Engineer: The target is the toxin CcdB from Azospirillaceae: MRHLDVCINPDAAGSPDHPVPYLLVVQGDHVEVATSRVVIPLARLHPGSPVARELTPVVEVAGERLVVMSPLIAGIPVRDIGPAVASLTERHSEIRRAIDVLTGDF

The starting binder is an antibody Fv: VH: EVQLVQSGAEVKKPGESLKISCKGSGYIFIFSDIGWVRQMPGKGLEWMGIIDNGNSDTRYSPSFQGQVTISADKSITTAYLQWSSLKASDTAMYYCARILPFGPLYIDHWGQGTLVTVSS VL: DIVMTQTPLSSPVTLGQPASISCRSSQSLVDEFGINLLYWLQQRPGQPPRLLIYEASNRKTGVPDRFSGSGAGTDFTLKISRVEAEDVGVYYCMQALQFPWTFGGGTKVEIK

The predicted pose of the binder on its target:
């Protein structure tokens, strides 16, 4: 898996009502940690979703609108990350901006 | 597959301490909450409290505030419910439930329950 | 706390016939986004509860389509279009607008 890969959340497999179908890999490709990856959950857009301008941008994967839940950024074991099914490399600047907002660098 | 496995049944005396557990597996523990629900014999359900597994923030229902402690150990993906001094009125079935707090509340999995019997 | 009142307390039903359970809240369960934060759970004998309906009318994945939820504001209904033997148990409504989340008193569905 690579930087900005959109990976299946195995927890959501076969459950269309699960709120988090995907995990976004935000760990840089040059960071060599074998057992974990830093990810941000991609949550289904809902009327009450916390869409906060640059902090939690809305993206599209396989025709579905998803919220980048940047405040839930976390390092998780590689075994909890499913296969890559898409990439958000063309949204790189928005994702980078969201992380900058989260960490206080505007 | 997602599982919530609770610790086994307990038989205790009034005044004893107790800590029961709820181990989550098959999912990313820190992206969820665990809530605890009491069901007294022959009675309905009542929420006791909730813990955010990511940051350990807890909320207690007012009638349980100061009566129990809810905690979690994210390194072993386990939530806990504990009493410092049990009462006979603590005799009940206790359930843990996984809550996905992304937008609206979504409760999708329950533990099998832990029966606690407190008698002198 | 928001008080949840269920009726009836017991609903004996002939196999294959419909059942209807009413839930009333002491205040509106509509949130600031227009969503009714009302949930229906089923507890079969000797089992933990399980979620049937979330946000008043949405069936959880895997719940049979004979279960349907309706209503808004303070008045909500769970309907079972054709009761089957596996539907025996206690049904609870629950509000999630305000913590502590509160349950109705339960409705026992049984085959007569």
């Amino acid at each position: 898996m690579r930087h900005l890969d959109v990976c299946i959340n195995p927890d959501a497999a076969g459950s269309p009502d699960h709120p988090v179908p995907y995990l976004l890999v935000v760990q840089g490709d040059h960071v060599e940690v074998a057992t974990s990856r830093v990810v941000i959950p991609l949550a289904r857009l809902h009327p009450g979703s916390p869409v906060a301008r640059e902090l939690t941008p809305v993206v599209e994967v396989a025709g579905e609108r998803l919220v980048v839940m940047s405040p839930l950024i976390a390092g998780i074991p590689v075994r909890d990350i499913g296969p890559a099914v898409a990439s958000l490399t063309e949204r790189h600047s928005e994702i980078r901006r969201a992380i900058d907002v989260l960490t206080g660098d505007f | 597959e997602v599982q919530l496995v609770q610790s086994g049944a307990e038989v205790k005396k009034p005044g004893e301490s107790l800590k029961i557990s709820c181990k989550g597996s098959g999912y990313i523990f820190i992206f969820s909450d665990i809530g605890w629900v009491r069901q007294m014999p022959g009675k309905g359900l009542e929420w006791m409290g909730i813990i955010d597994n990511g940051n350990s923030d807890t909320r207690y229902s007012p009638s349980f505030q100061g009566q129990v402690t809810i905690s979690a150990d994210k390194s072993i993906t386990t939530a806990y419910l504990q009493w410092s001094s049990l009462k006979a009125s603590d005799t009940a079935m206790y359930y843990c439930a996984r809550i996905l707090p992304f937008g609206p509340l979504y409760i999708d999995h329950w533990g099998q329950g832990t029966l606690v019997t407190v008698s002198s | 706390d928001i008080v949840m009142t269920q009726t009836p307390l017991s609903s004996p039903v002939t196999l294959g016939q419909p059942a209807s359970i009413s839930c009333r809240s002491s205040q509106s369960l509509v949130d600031e986004f227009g969503i009714n934060l009302l949930y229906w759970l089923q507890q079969r004998p000797g089992q933990p509860p399980r979620l049937l309906i979330y946000e008043a009318s949405n069936r959880k994945t895997g719940v049979p389509d004979r279960f349907s939820g309706s209503g808004a504001g303070t008045d909500f209904t769970l309907k079972i279009s054709r009761v089957e033997a596996e539907d025996v148990g206690v049904y609870y409504c629950m509000q999630a607008l305000q913590f502590p989340w509160t349950f109705g008193g339960g409705t026992k569905v049984e085959i007569k």

Where do they meet?

Analyst: Every structure and outcome here is a model's prediction, not an experimental result. H: and L: mark the binder's heavy and light chains, target residues have no prefix, and numbering is sequential along each chain.

CDR-H1 lies against strand residues Leu23, Pro41, Ala74 and Ile76, while H:Tyr27 and H:Arg98 meet the helical Asp11. CDR-H3 and the light chain share two target loops, one spanning Pro16 to Val20, the other His46 to Gly48. Each variant is compared with the parent, the best design so far.

Engineer: Take L:p.Thr61Met. This CDR-L2 threonine rests on Pro16 and hydrogen bonds to Asp17, including through backbone. Should the swap be avoided?

Analyst: Yes, predicted binding drops sharply. The complex cannot be modelled with confidence, so methionine's contacts are unknown. Losing a small hydroxyl-bearing partner for Asp17 is a plausible cause.

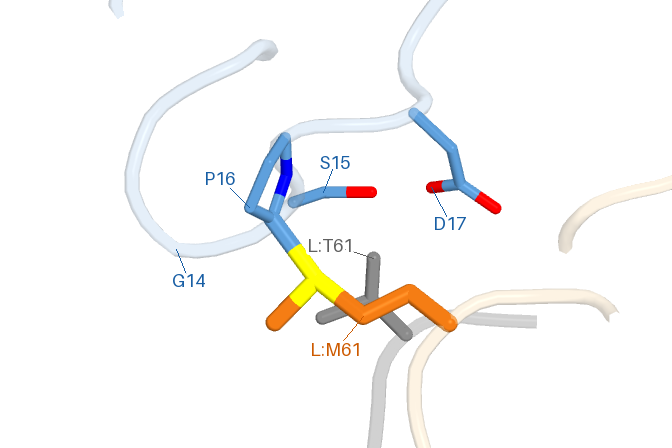
L:p.Thr61Met, with the old side chain gray, the new one orange, and target Gly14, Ser15, Pro16 and Asp17 blue. The close-ups each come from a single predicted structure, whose polar contacts are dashed; the text goes by what most predictions agree on, which may be fewer bonds.

Engineer: H:p.Phe102Ile replaces a CDR-H3 ring that touches Pro19, Val20 and Leu72. Where does it land relative to the parent?

Analyst: Far below it in predicted binding, with no reliable placement on the target. Isoleucine is also hydrophobic, so this patch probably needs the ring's reach and flat face.

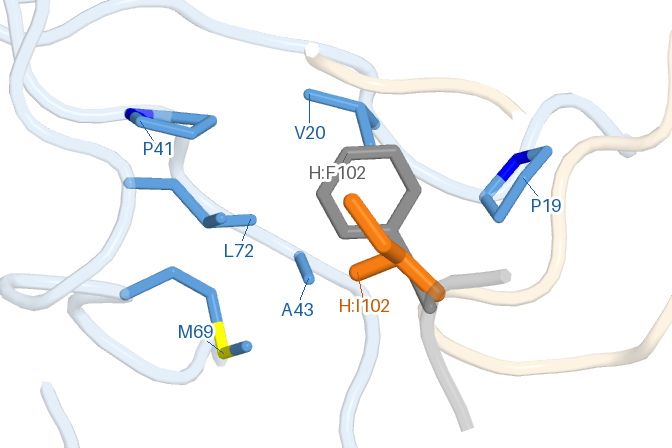
H:p.Phe102Ile with target Pro19, Val20, Met69 and Leu72.

Engineer: In CDR-H3, H:Tyr106 hydrogen bonds to Asp17 and lies against it and Pro19. Does H:p.Tyr106Asp improve binding?

Analyst: No, computed binding is much worse, and no trustworthy pose emerges. Aspartate likely gives up packing surface while bringing a repulsive negative charge beside Asp17.

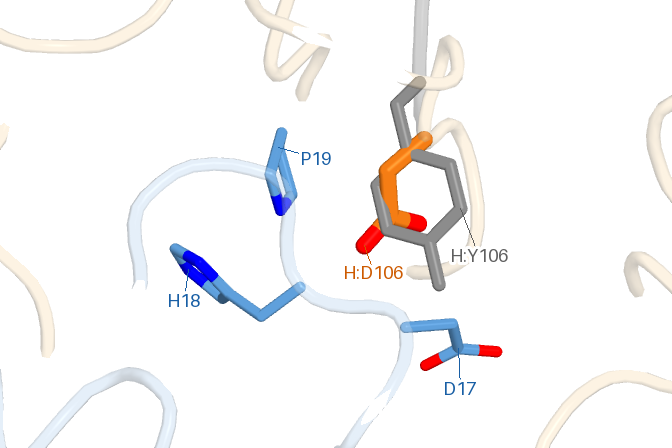
H:p.Tyr106Asp with target Asp17, His18 and Pro19.

Engineer: L:p.Leu37Tyr changes a CDR-L1 leucine with no consistent target contact. Is that a gain or a loss?

Analyst: A predicted gain, and this variant becomes the parent. Tyrosine has no consistent contact either, so contacts do not explain it. It might support the neighbouring binder loops.

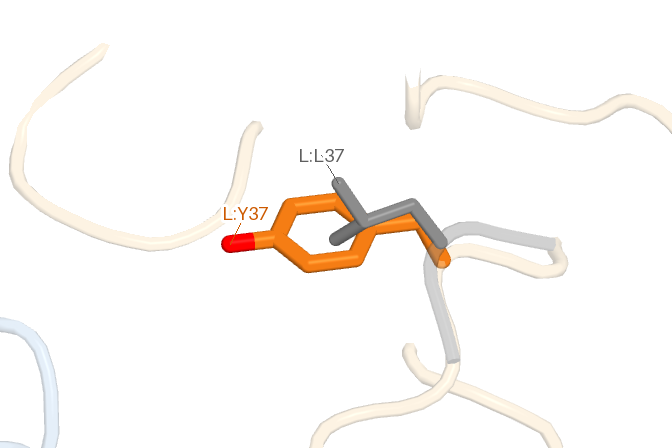
L:p.Leu37Tyr, with no target residue near enough to draw.

Engineer: H:Tyr27 in CDR-H1 leans on Asp11. Should H:p.Tyr27Thr be avoided?

Analyst: Yes, modelled binding falls. Threonine touches Asp80 instead, H:Val2 meets Asp11, and H:Ile28 loses Leu23, Ile76 and Asp80. The large ring may position CDR-H1 so that its neighbour reaches those residues.

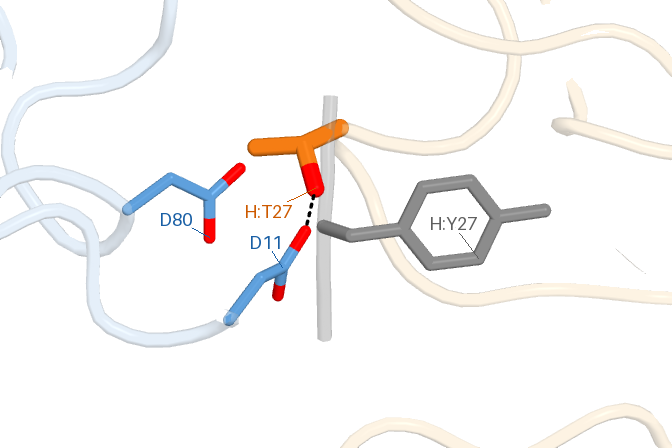
H:p.Tyr27Thr with target Asp11 and Asp80, the old binder overlaid on the new pose.

Engineer: H:p.Tyr106Leu replaces the tyrosine that, in this parent, packs against Asp17 and hydrogen bonds to it. Where does the variant land?

Analyst: Above the parent in the predictions, so it is carried forward. Leucine keeps the packing without the hydrogen bond, and L:Lys60 now touches Asp17 and forms a salt bridge. A smaller nonpolar side chain may admit the lysine while avoiding the repulsion suspected with aspartate.

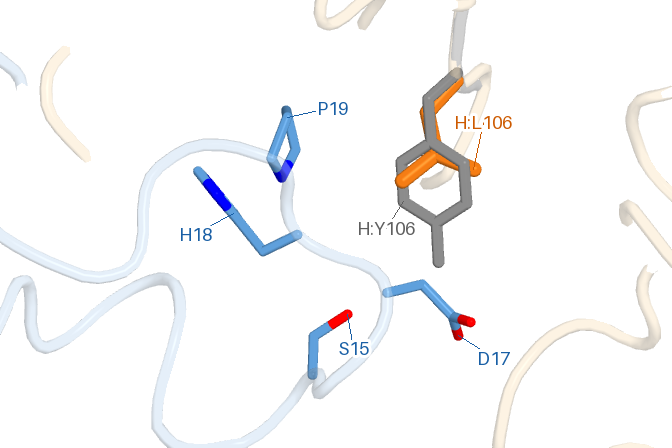
H:p.Tyr106Leu with target Ser15, Asp17, His18 and Pro19.

Engineer: L:Phe33 in CDR-L1 covers Pro47 and Gly48. Does L:p.Phe33Ile improve binding?

Analyst: No, binding is expected to weaken. Isoleucine retains Pro47 but loses Gly48. A flat ring probably covers a proline and the exposed backbone of glycine better than a branched chain does.

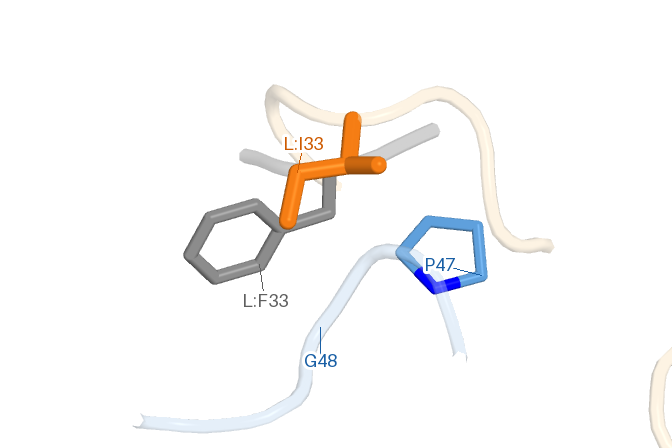
L:p.Phe33Ile with target Pro47 and Gly48.

Engineer: H:p.Leu100Val shortens a CDR-H3 residue that sits against His18 and Pro19. Gain or loss?

Analyst: A large predicted loss. The pose is too uncertain to read contacts from, but valine, shorter and branched nearer the backbone, may fail to reach that loop.

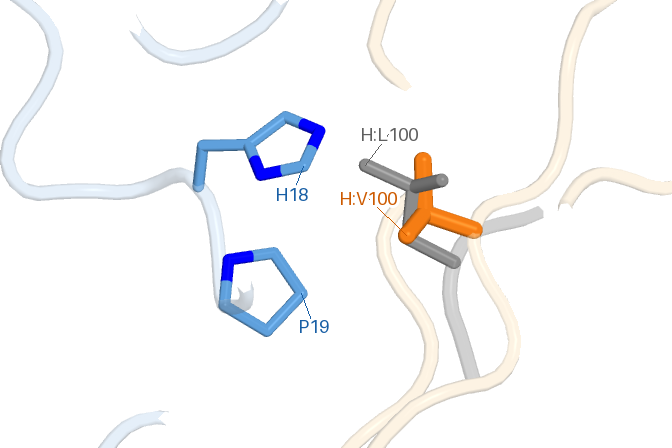
H:p.Leu100Val with target His18 and Pro19.

Engineer: H:Arg98, at the base of CDR-H3, forms a salt bridge with Asp11. Should H:p.Arg98His be avoided?

Analyst: Yes, computed binding falls steeply. Histidine makes no lasting target contact. H:Ile28 gains a backbone hydrogen bond to Asp11, but H:Tyr27 leaves Asp11 and L:Lys60 leaves Asp17. Short and mostly uncharged, histidine presumably cannot replace arginine's ion pair.

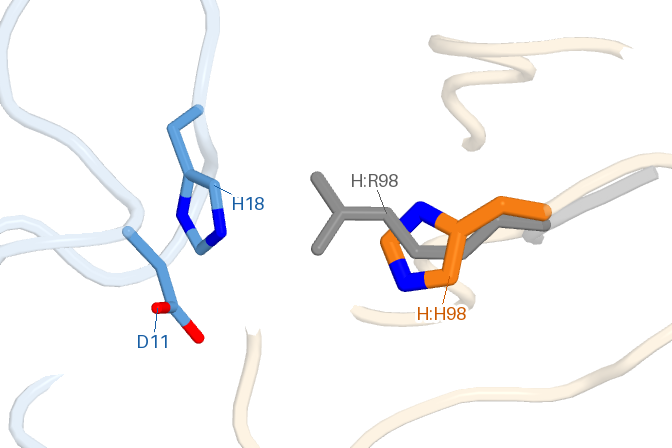
H:p.Arg98His with target Asp11 and His18.

Engineer: H:Gly103 in CDR-H3 only grazes His46. Where does H:p.Gly103Pro land against the parent?

Analyst: Above it in predicted binding, making it the new parent. Proline settles against His46 and Gly48. Its ring adds contact surface and may also stiffen the loop in a suitable shape.

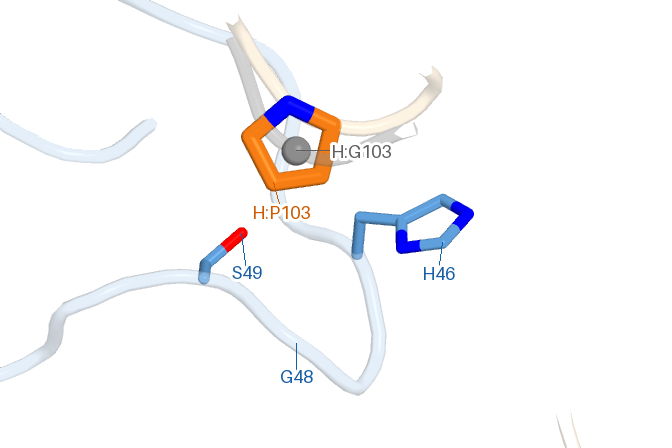
H:p.Gly103Pro with target His46, Gly48 and Ser49.

Engineer: Next door, H:Pro104 rests on His46. Does H:p.Pro104Arg improve binding?

Analyst: No, modelled binding is far worse. Arginine merely brushes Pro16, Asp17, Pro19 and His46. H:Phe102 trades Pro19 for Pro50, H:Pro103 picks up Pro19 and Ala43, and H:Phe31 loses Val39 and Leu72. This rearrangement suggests that the compact proline keeps CDR-H3 in register.

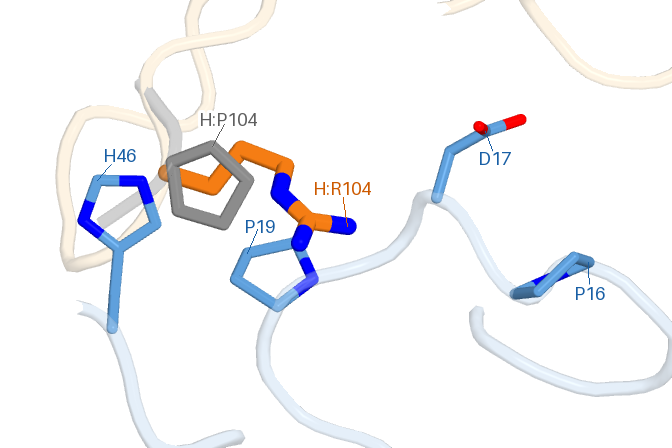
H:p.Pro104Arg with target Pro16, Asp17, Pro19 and His46.

Engineer: L:p.Ile35Val trims a CDR-L1 residue touching His46 and Pro47. Is it a gain or a loss?

Analyst: Seemingly neither; the prediction is a wash, and the parent stays. Valine keeps Pro47 but not His46, and H:Phe31 loses Val39. Those contacts appear to matter little here.

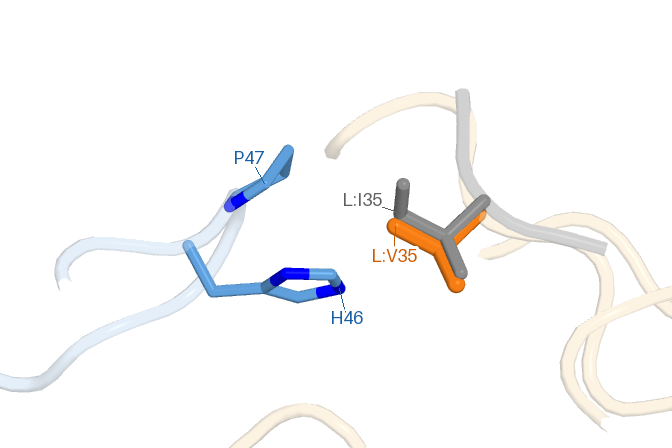
L:p.Ile35Val with target His46 and Pro47.

Engineer: H:Asp52 in CDR-H2 has no regular partner on the target. Should H:p.Asp52Asn be avoided?

Analyst: Not necessarily; it is predicted to be about neutral, though it is not kept. Asparagine finds no regular partner either, so the charge here probably contributes little.

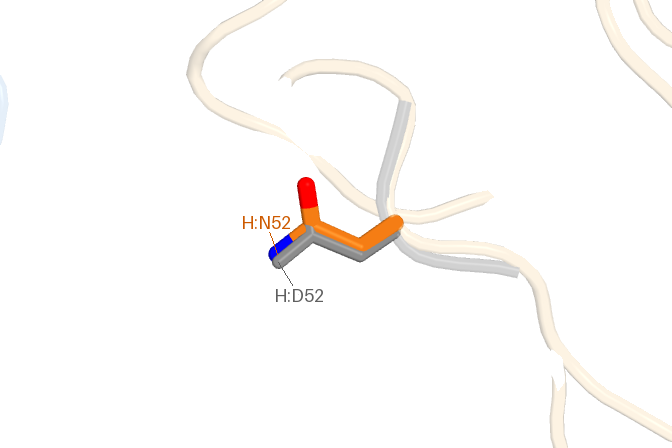
H:p.Asp52Asn, with no target residue within drawing range.

Engineer: H:p.Arg98Tyr puts a tyrosine in place of the arginine paired with Asp11. Where does that land?

Analyst: Far below the parent in computed binding. Tyrosine only skims His18. H:Ile28 again gains a backbone hydrogen bond to Asp11, while L:Lys60 loses Asp17 and H:Phe31 loses Val39. Together with histidine, this points to a need for a long, positively charged side chain.

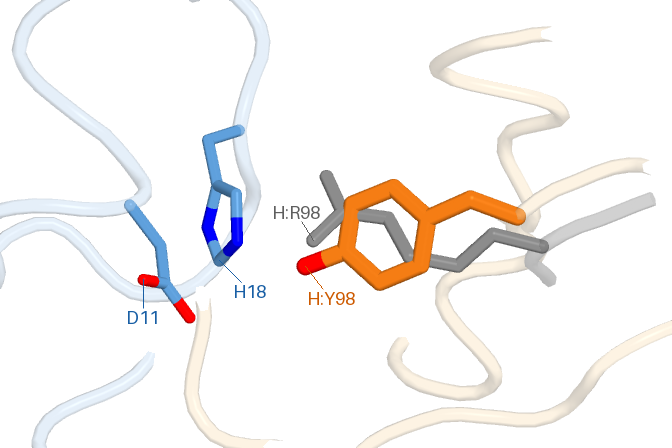
H:p.Arg98Tyr with target Asp11 and His18.

Engineer: The framework residue L:Tyr54 touches Asp17 and hydrogen bonds to it. Does L:p.Tyr54Lys improve binding?

Analyst: No, predicted binding is roughly unchanged, and the parent stands. The new lysine lies against Asp17 and forms a salt bridge, but L:Lys60 loses both its bridge and its packing there. One ion pair seems simply to replace another.

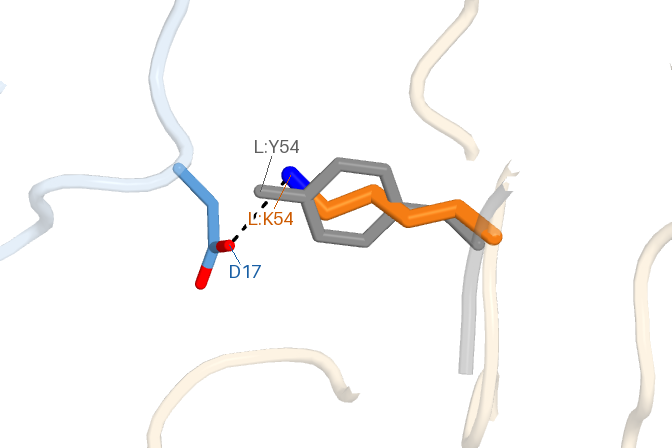
L:p.Tyr54Lys with target Asp17.

Engineer: Which design is best overall?

Analyst: The one carrying L:p.Leu37Tyr + H:p.Tyr106Leu + H:p.Gly103Pro. It is predicted to bind far better than the start, with a confidently modelled interface. Its sequence is: VH: EVQLVQSGAEVKKPGESLKISCKGSGYIFIFSDIGWVRQMPGKGLEWMGIIDNGNSDTRYSPSFQGQVTISADKSITTAYLQWSSLKASDTAMYYCARILPFPPLLIDHWGQGTLVTVSS VL: DIVMTQTPLSSPVTLGQPASISCRSSQSLVDEFGINYLYWLQQRPGQPPRLLIYEASNRKTGVPDRFSGSGAGTDFTLKISRVEAEDVGVYYCMQALQFPWTFGGGTKVEIK

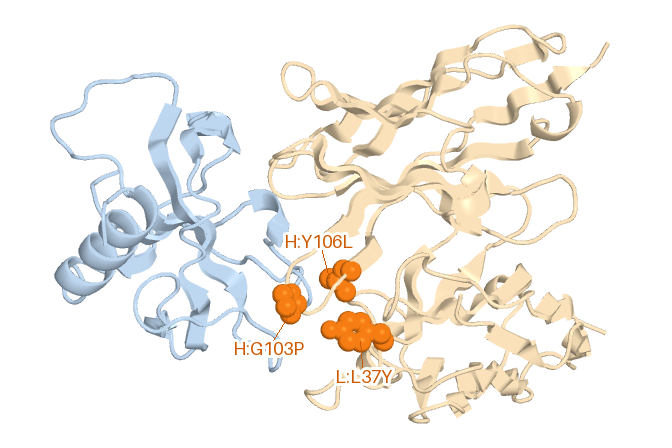
The whole final complex, target pale blue and binder pale orange, with side chains that differ from the start as orange spheres.

Engineer: What does this target want from a binder?

Analyst: The predictions favor polar partners for its aspartates and closely fitting nonpolar groups along its loops. At Asp11, that means the charge and reach of H:Arg98, with the ring of H:Tyr27 alongside. At Asp17, it means hydrogen bonds from L:Thr61, nonpolar packing from H:Leu106, and a lysine, whether L:Lys60 or L:Lys54.

Around Pro19, they favor the full length of H:Leu100 and the aromatic face of H:Phe102. From His46 to Gly48, they favor rigid H:Pro103 and H:Pro104 and the flat ring of L:Phe33. L:Tyr37 is preferred without steady contact, and conservative swaps at L:Ile35 and H:Asp52 are tolerated. H:Ile28 and H:Phe31 cover the hydrophobic strand surface, though no variant changes either.

They disfavor a negative charge beside Asp17, methionine in place of L:Thr61, loss of the Asp11 salt bridge, arginine in place of H:Pro104, and smaller branched replacements for H:Tyr27, H:Leu100, H:Phe102 or L:Phe33.